The target is topoisomerase II from Gammaproteobacteria, possibly a single domain of it: MQELIIDVALPAERYLAWYRGSAQRVLMHSRDGRRVSLPAHHLRPFLSHDGVYGSFVMRFTDDGKLLSLERLDG

The starting binder is a nanobody, numbered sequentially rather than by an antibody scheme: QVQLVESGGGSVQAGGSLRLSCVASGDTFSVKEYGWFRQAPGKEREGVAALDVSGGSTYYADSVKGRFTVSLDNAKNTVYLQMNSLKPEDTALYYCAATKRPIYIVGRAKSYAYWGQGTQVTVSA

Predicted structure:
């Protein structure tokens, strides 16, 4: 099992445009520098009026299956 | 369940171009992402380019960005890697890869379940 921490700062207008567009993934870097491509729908439970903000822990199997996405300090 | 056959490799002088092809067969409707990897002698296999089938998003290693283009022809189930402005450093065995799972960590070979046999690209100075 592997873990990554991502720091997300998506204003609401950017999240809605991104979620509505044909490109349904957000490219970002984890704190340890790895490139992460995250489908938009994984962030929907964390959406507020201001957008999606926070730090999240992603957990994976060794072959890269996403096991969980949880808010850090949540 | 997914078979991949690469072609188009060969020898070219620096500055030249090649186009690699990867024909996919079998359960191709289930494929979520195609990737191109390369391995030079004595080095680890590295991700070169990838294409997300559903959204059409593409990703490139920094070393090839601006020179290489990945594309997919769904009608032919063929993935292409157009390689322009080739350098001797691009010399490697190039592999096509596919996965039926969403990719979350870009360029990671362990995320791909299906692999071709590889096609050699040699770039002379």
């Amino acid at each position: 099992m592997q873990e990554l921490i991502i720091d997300v700062a998506l204003p609401a207008e950017r999240y809605l445009a991104w979620y509505r567009g044909s490109a349904q993934r957000v490219l970002m870097h984890s704190r340890d520098g790895r490139r992460v491509s995250l489908p938009a729908h994984h962030l929907r439970p964390f959406l507020s009026h201001d957008g999606v903000y926070g730090s999240f822990v992603m957990r994976f199997t060794d072959d890269g299956k996403l096991l969980s996405l949880e808010r850090l300090d949540g | 369940q997914v078979q991949l056959v690469e072609s188009g490799g060969g020898s070219v002088q620096a500055g030249g171009s090649l186009r690699l092809s990867c024909v996919a067969s079998g359960d191709t409707f289930s494929v979520k992402e195609y990737g191109w990897f390369r391995q030079a002698p004595g080095k680890e296999r590295e991700g070169v380019a990838a294409l997300d089938v559903s959204g059409g998003s593409t990703y490139y290693a920094d070393s090839v960005k601006g020179r290489f283009t990945v594309s997919l022809d769904n009608a032919k189930n063929t993935v292409y890697l157009q390689m322009n402005s080739l350098k001797p450093e691009d010399t490697a065995l190039y592999y096509c890869a596919a996965t039926k799972r969403p990719i979350y960590i870009v360029g990671r070979a362990k995320s791909y379940a299906y692999w071709g046999q590889g096609t050699q690209v040699t770039v002379s100075a």

All structures and all effects of sequence changes described here are inferred from computer predictions, not measured.

Q: Binder P102, in the CDR3 loop, only grazes target R25. Could P102G weaken the interaction with the target?

A: Unlikely; it is predicted to strengthen it greatly. The G102 backbone hydrogen-bonds to target R25, and the binder shifts. Its R101 now rests on target D63 and bonds to the D62 backbone, although its D52 loses a salt bridge to target R25. Glycine probably allows a loop shape that proline's ring forbids. This variant becomes the parent sequence.

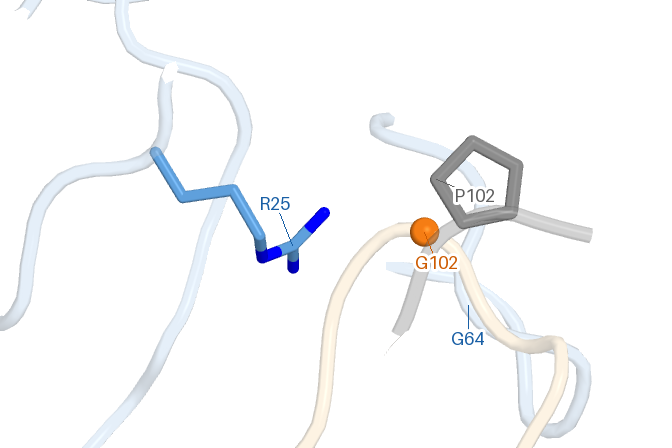
P102G near target R25 and G64, with the old side chain gray, the new one orange and target residues blue. In every panel, a dashed line is a polar contact in that particular model; some don't hold up in repeat predictions, and the text doesn't count them.

Q: Binder R101 contacts target D62 and D63, while binder I105 lies against target L4 and R34. Does the R101G, I105L variant bind more tightly or more loosely than the parent sequence?

A: More loosely, the prediction says. G101 merely brushes target R25, and L105 moves onto target V36 and F60. Losing arginine's hold on the acidic loop is a plausible cause, but this pair cannot separate the two swaps.

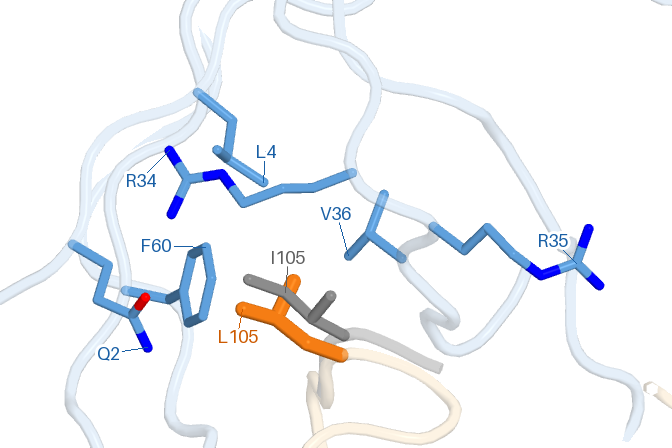
I105L among target L4, R34, V36 and F60.

Q: Binder R101 holds target D62 and D63, and binder G102 bonds to target R25. The neighbouring I103 nestles among target L38, F60, G64 and L66. Can you tell me whether R101H, G102E and I103E together improve or worsen binding?

A: They worsen predicted binding sharply, and no reliable bound arrangement emerges. A charge in the largely hydrophobic pocket around binder position 103 is probably costly, though any of the swaps could contribute.

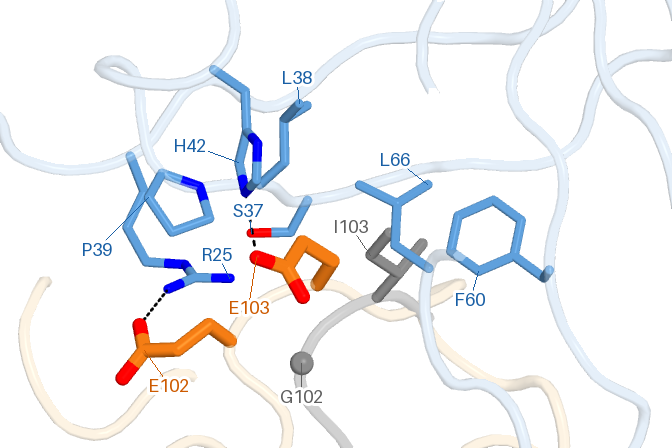
I103E and G102E with target R25, L38, H42, F60 and L66.

Q: Binder R101 leans on target D63 and hydrogen-bonds to the backbone of target D62. What's the binding outcome of R101G alone?

A: A predicted reduction. G101 only skims target R25, and new contacts elsewhere, such as binder I103 against target H42, do not compensate. Arginine's reach toward the acidic loop seems useful, and its loss could explain the earlier result with I105L.

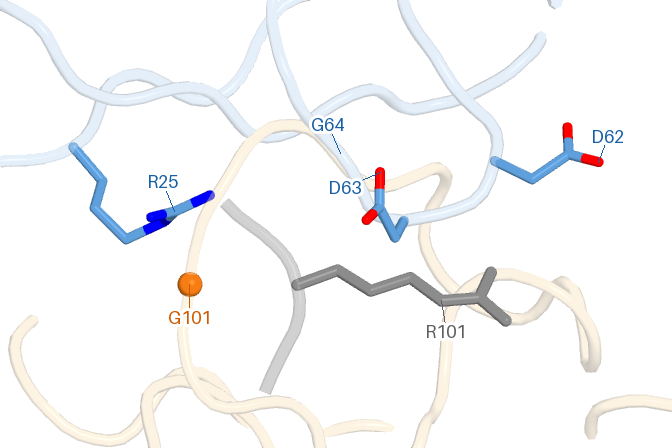
R101G with target R25, D62, D63 and G64.

Q: Binder D52 lightly touches target R25. Binder Y104 lies against target R25 and S37, bonding to S37 through both backbone and side chain. Is the binder worse after D52H and Y104S than the parent sequence?

A: Yes, it is expected to bind far worse, and it cannot be placed on the target with confidence. Serine probably cannot replace the ring's broad packing surface, but D52H may share the blame.

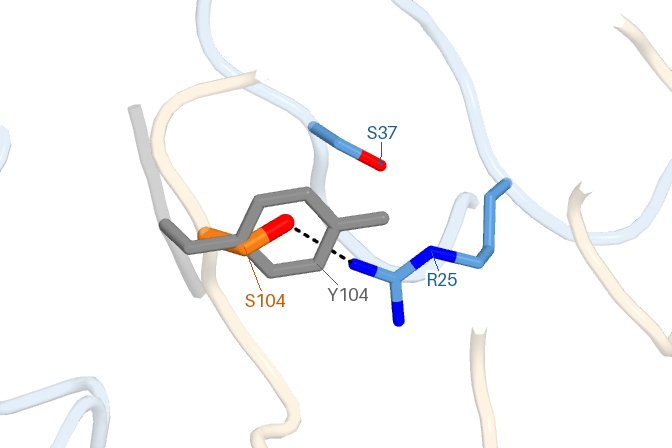
Y104S beside target R25 and S37.

Q: Binder G102 hydrogen-bonds to target R25 through its backbone. Could G102A weaken the interaction?

A: Yes, the predicted weakening is severe. One added methyl group leaves the complex without a dependable structure. The loop likely needs either the space glycine leaves or the backbone angles it can adopt.

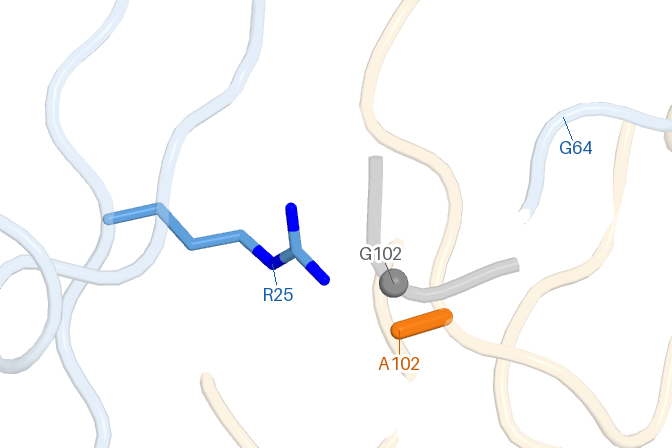
G102A near target R25 and G64.

Q: Binder D52 grazes target R25. Binder Y59 and V106 both rest on target R35, with V106 also bonding to it backbone to backbone. Would you tell me whether the D52A, Y59W, V106A variant binds more tightly or more loosely?

A: Much more loosely, as modelled. A52 has no lasting contact and W59 hardly reaches target R35, while A106 keeps both the backbone bond and the packing. Thinner coverage of R35 may matter, but no single swap can be blamed.

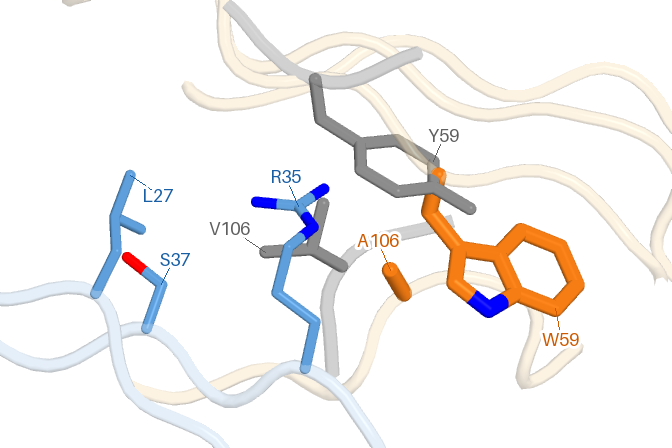
V106A and Y59W with target L27, R35 and S37.

Q: Binder K32, in CDR1, brushes target R25. Binder Y104 sits on target R25 and S37, and binder I105 on target L4 and R34. Do K32D, Y104F and I105L improve or worsen binding?

A: They worsen computed binding greatly, leaving no trustworthy placement. Phenylalanine lacks the hydroxyl that can bond to target S37, which is one possible cause, though its effect is entangled with the other swaps.

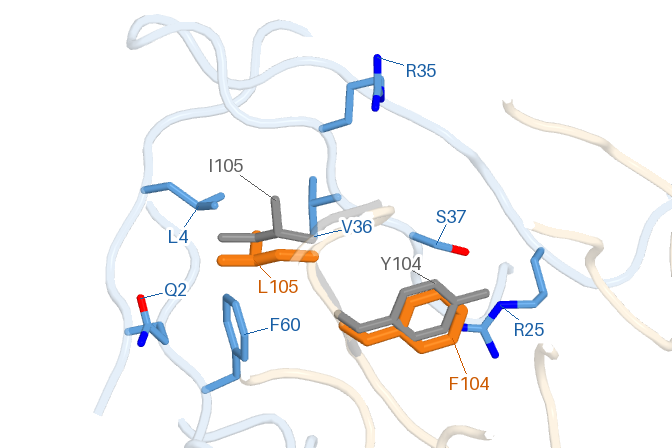
Y104F and I105L with target L4, R25, V36, S37 and F60.

Q: Binder K110, late in CDR3, has no persistent contact with the target. What's the binding outcome of K110S?

A: No meaningful shift is predicted. S110 finds no steady partner either, so this side chain probably contributes little here. The parent sequence keeps K110.

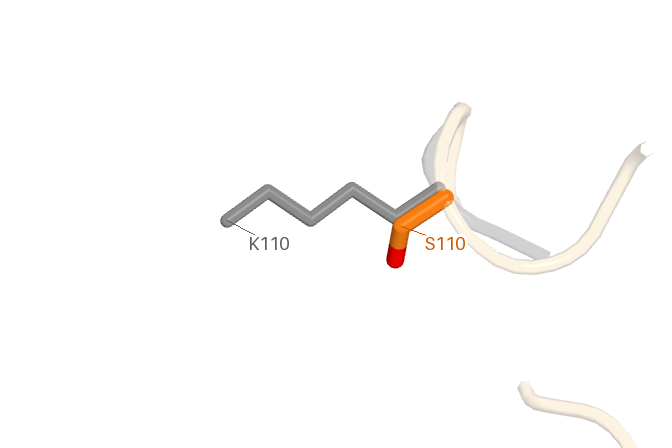
K110S, with no target residue close enough to be drawn.

Q: Binder S54, in CDR2, touches target A23 and bonds to its backbone. Binder G102 bonds to target R25, and binder Y104 engages target R25 and S37. Is the binder worse after S54A, G102Y and Y104E?

A: Yes, far worse in the prediction, with no well-defined complex. Since even alanine is poorly tolerated at 102, tyrosine is a likely culprit, and losing the ring at 104 may add to the damage.

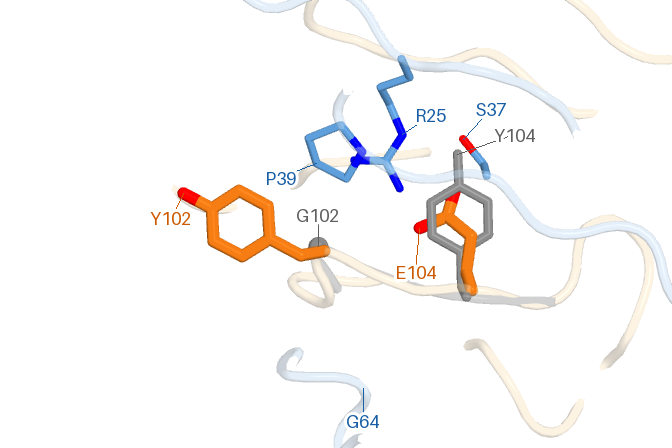
Y104E and G102Y with target R25, S37, P39 and G64.

Q: Binder R101 meets target D62 and D63, and binder Y104 lies along target R25 and S37. Could R101F with Y104K weaken the interaction?

A: Yes, a large loss is expected, and the binder's position becomes uncertain. The pair removes a positive charge beside two target aspartates and adds one beside a target arginine, either of which could be unfavorable.

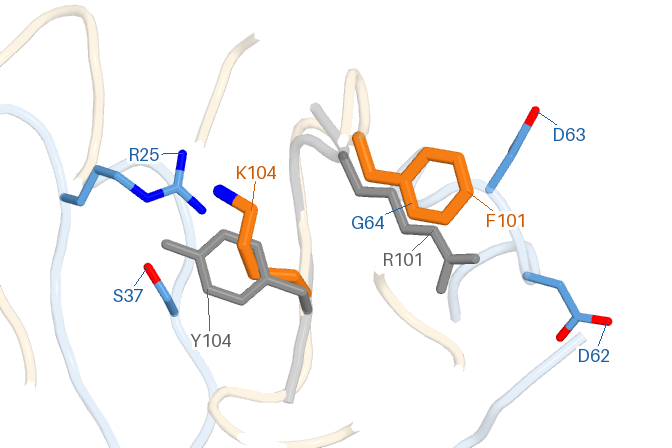
Y104K and R101F with target R25, S37, D62 and D63.

Q: Binder S54, R101 and G102 hydrogen-bond to target A23, D62 and R25, respectively. Does the S54N, R101S, G102S variant bind more tightly or more loosely than the parent sequence?

A: Far more loosely, by prediction, with no convincing bound structure. This fits the single swaps that removed R101 or G102, and says little about S54N itself.

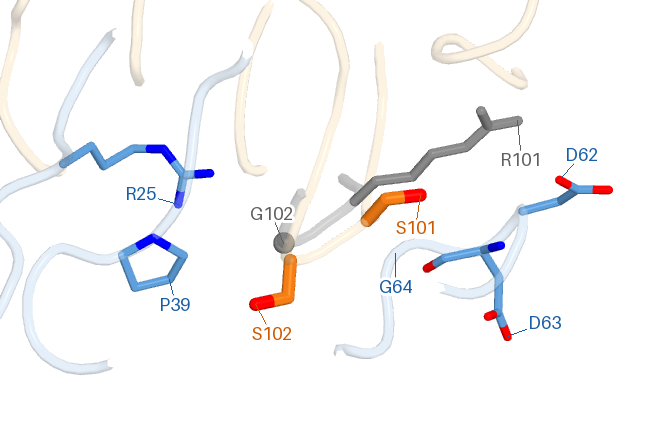
G102S and R101S with target R25, D62, D63 and G64.

Q: Binder Y104 presses on target R25 and S37, with backbone and side-chain bonds to S37. Can you tell me whether Y104V alone improves or worsens binding?

A: It worsens modelled binding by a wide margin. V104 keeps the backbone bond but loses the packing and the side-chain bond. Binder E33 gains links to target R25 and S37 without rescuing the variant. Backbone pairing is apparently not enough, and the tyrosine side chain itself matters.

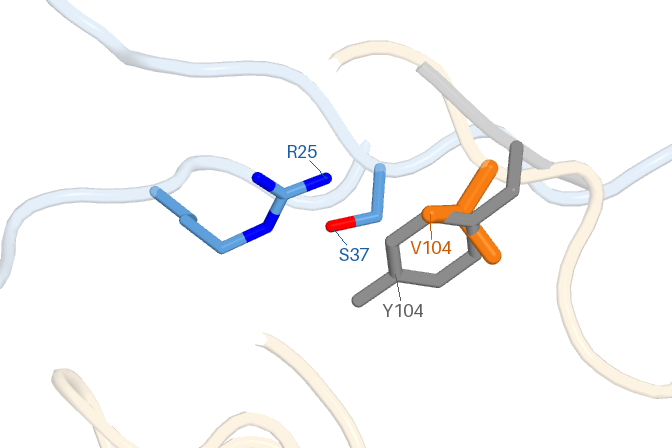
Y104V beside target R25 and S37.

Q: Binder Y59 rests on target R35, binder Y104 covers target R25 and S37, and binder R108 sits near the similarly charged target R34. What's the binding outcome of Y59I, Y104W and R108K?

A: A steep predicted reduction, with no reliable complex to inspect. Tryptophan may be too bulky at 104, and lysine keeps the positive charge at 108, but the individual effects remain unresolved.

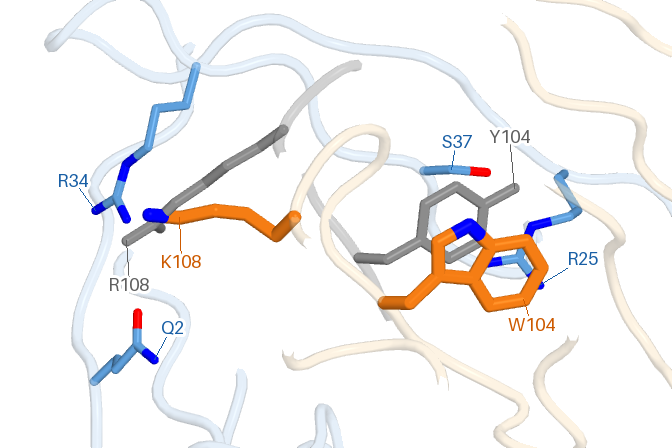
Y104W and R108K with target Q2, R25, R34 and S37.

Q: Binder S54, Y59 and G102 contact target A23, R35 and R25, respectively. Is the binder worse after S54K, Y59I and G102A than the parent sequence?

A: Yes, its computed binding is much worse. The binder shifts: K54 has no stable partner, I59 moves to target L27, and A102 just reaches target G64. Binder I103 also leaves target L38. New salt bridges elsewhere do not offset this, and G102A, harmful alone, could suffice to explain it.

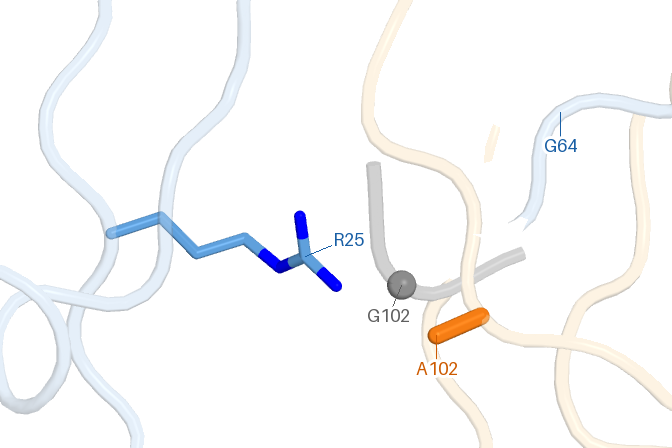
G102A with target R25 and G64.

Q: Binder Y59, in CDR2, lies against target R35. Could Y59W alone weaken the interaction?

A: Unlikely; predicted binding stays similar. W59 lies against the same arginine, suggesting that either aromatic ring serves. The earlier loss with D52A and V106A therefore probably arose from those swaps or from the combination. The parent sequence is unchanged.

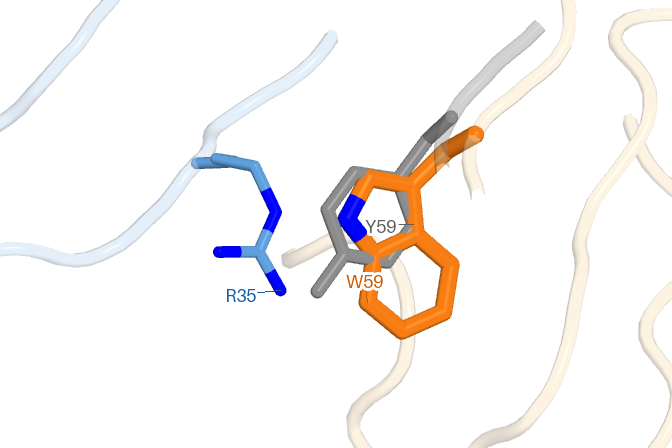
Y59W beside target R35.

Q: Binder E33, in CDR1, has no steady target contact. Binder Y59 touches target R35, and binder I105 touches target L4 and R34. Would you tell me whether the E33S, Y59W, I105L variant binds more tightly or more loosely?

A: More tightly, according to the prediction. S33 still has no steady partner, W59 stays on target R35, and L105 fits against target R34, V36 and F60. Binder D52 regains its salt bridge to target R25 and bonds to target S37, while binder Y104 loses its side-chain bond to S37.

Leucine may suit the hydrophobic patch, and removing the charge at 33 may help D52 engage, but neither swap is tested alone. All three swaps enter the parent sequence.

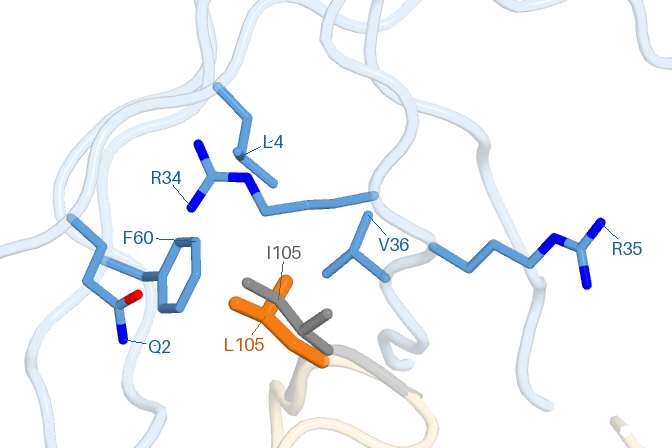
I105L among target L4, R34, V36 and F60.

Q: In this parent sequence, binder K32 skims target R25, and binder R108 presses against target R34, positive against positive. Do K32D and R108Q improve or worsen binding?

A: They improve predicted binding. D32 settles against target R25 in a salt bridge, and Q108 only brushes target R34. Binder K100 forms a salt bridge with target D63 as binder R101 lets go of that loop, and binder I103 adds contact with target H42. Better charge matching is the likely reason, though the credit cannot be divided. Both swaps are kept.

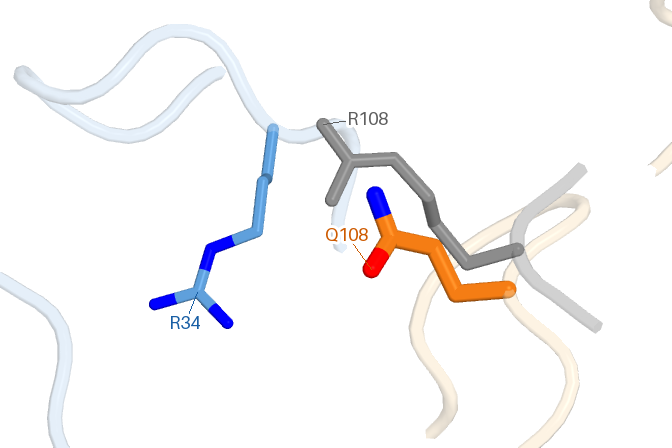
R108Q beside target R34.

The best design overall carries K32D, E33S, Y59W, P102G, I105L and R108Q. Its interface is modelled with confidence, and it is predicted to bind far better than the starting nanobody.

Its sequence is: QVQLVESGGGSVQAGGSLRLSCVASGDTFSVDSYGWFRQAPGKEREGVAALDVSGGSTWYADSVKGRFTVSLDNAKNTVYLQMNSLKPEDTALYYCAATKRGIYLVGQAKSYAYWGQGTQVTVSA

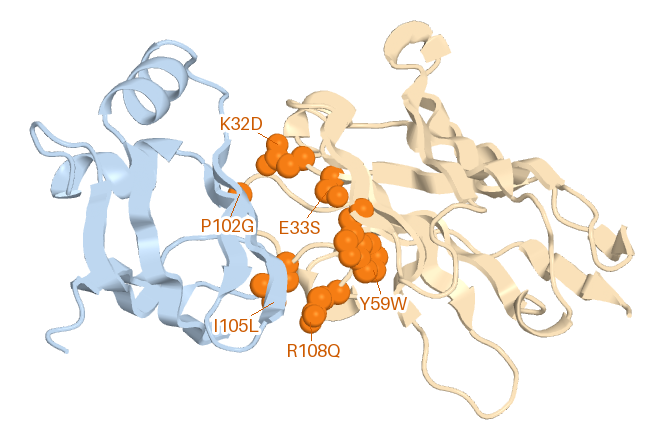
The whole final complex, with the target pale blue, the binder pale orange and side chains that differ from the start as orange spheres.

The predictions favor a binder whose CDR3 positions 102 to 106 carry the interface, with backbone bonds to target R25, G64, S37 and R35. The clearest preferences are glycine at 102 and tyrosine at 104. Around them, the modelled contacts point to hydrophobic side chains: I103 in the pocket lined by target L38, M58, F60 and L66, L105 against target V36 and F60, and V106 along target R35. Either tyrosine or tryptophan at binder position 59 can also cover R35.

Beyond this core, the predictions favor complementary charge, although that evidence comes mostly from combined swaps. Acidic binder residues at 32 and 52 face target R25, a neutral residue at 108 avoids repelling target R34, and a basic residue at 100 or 101 meets the target's D62–D63 loop. They argue against any side chain at binder position 102, a small or charged replacement at 104, and leaving that acidic loop without a partner. More tentatively, they also disfavor a charge at 103.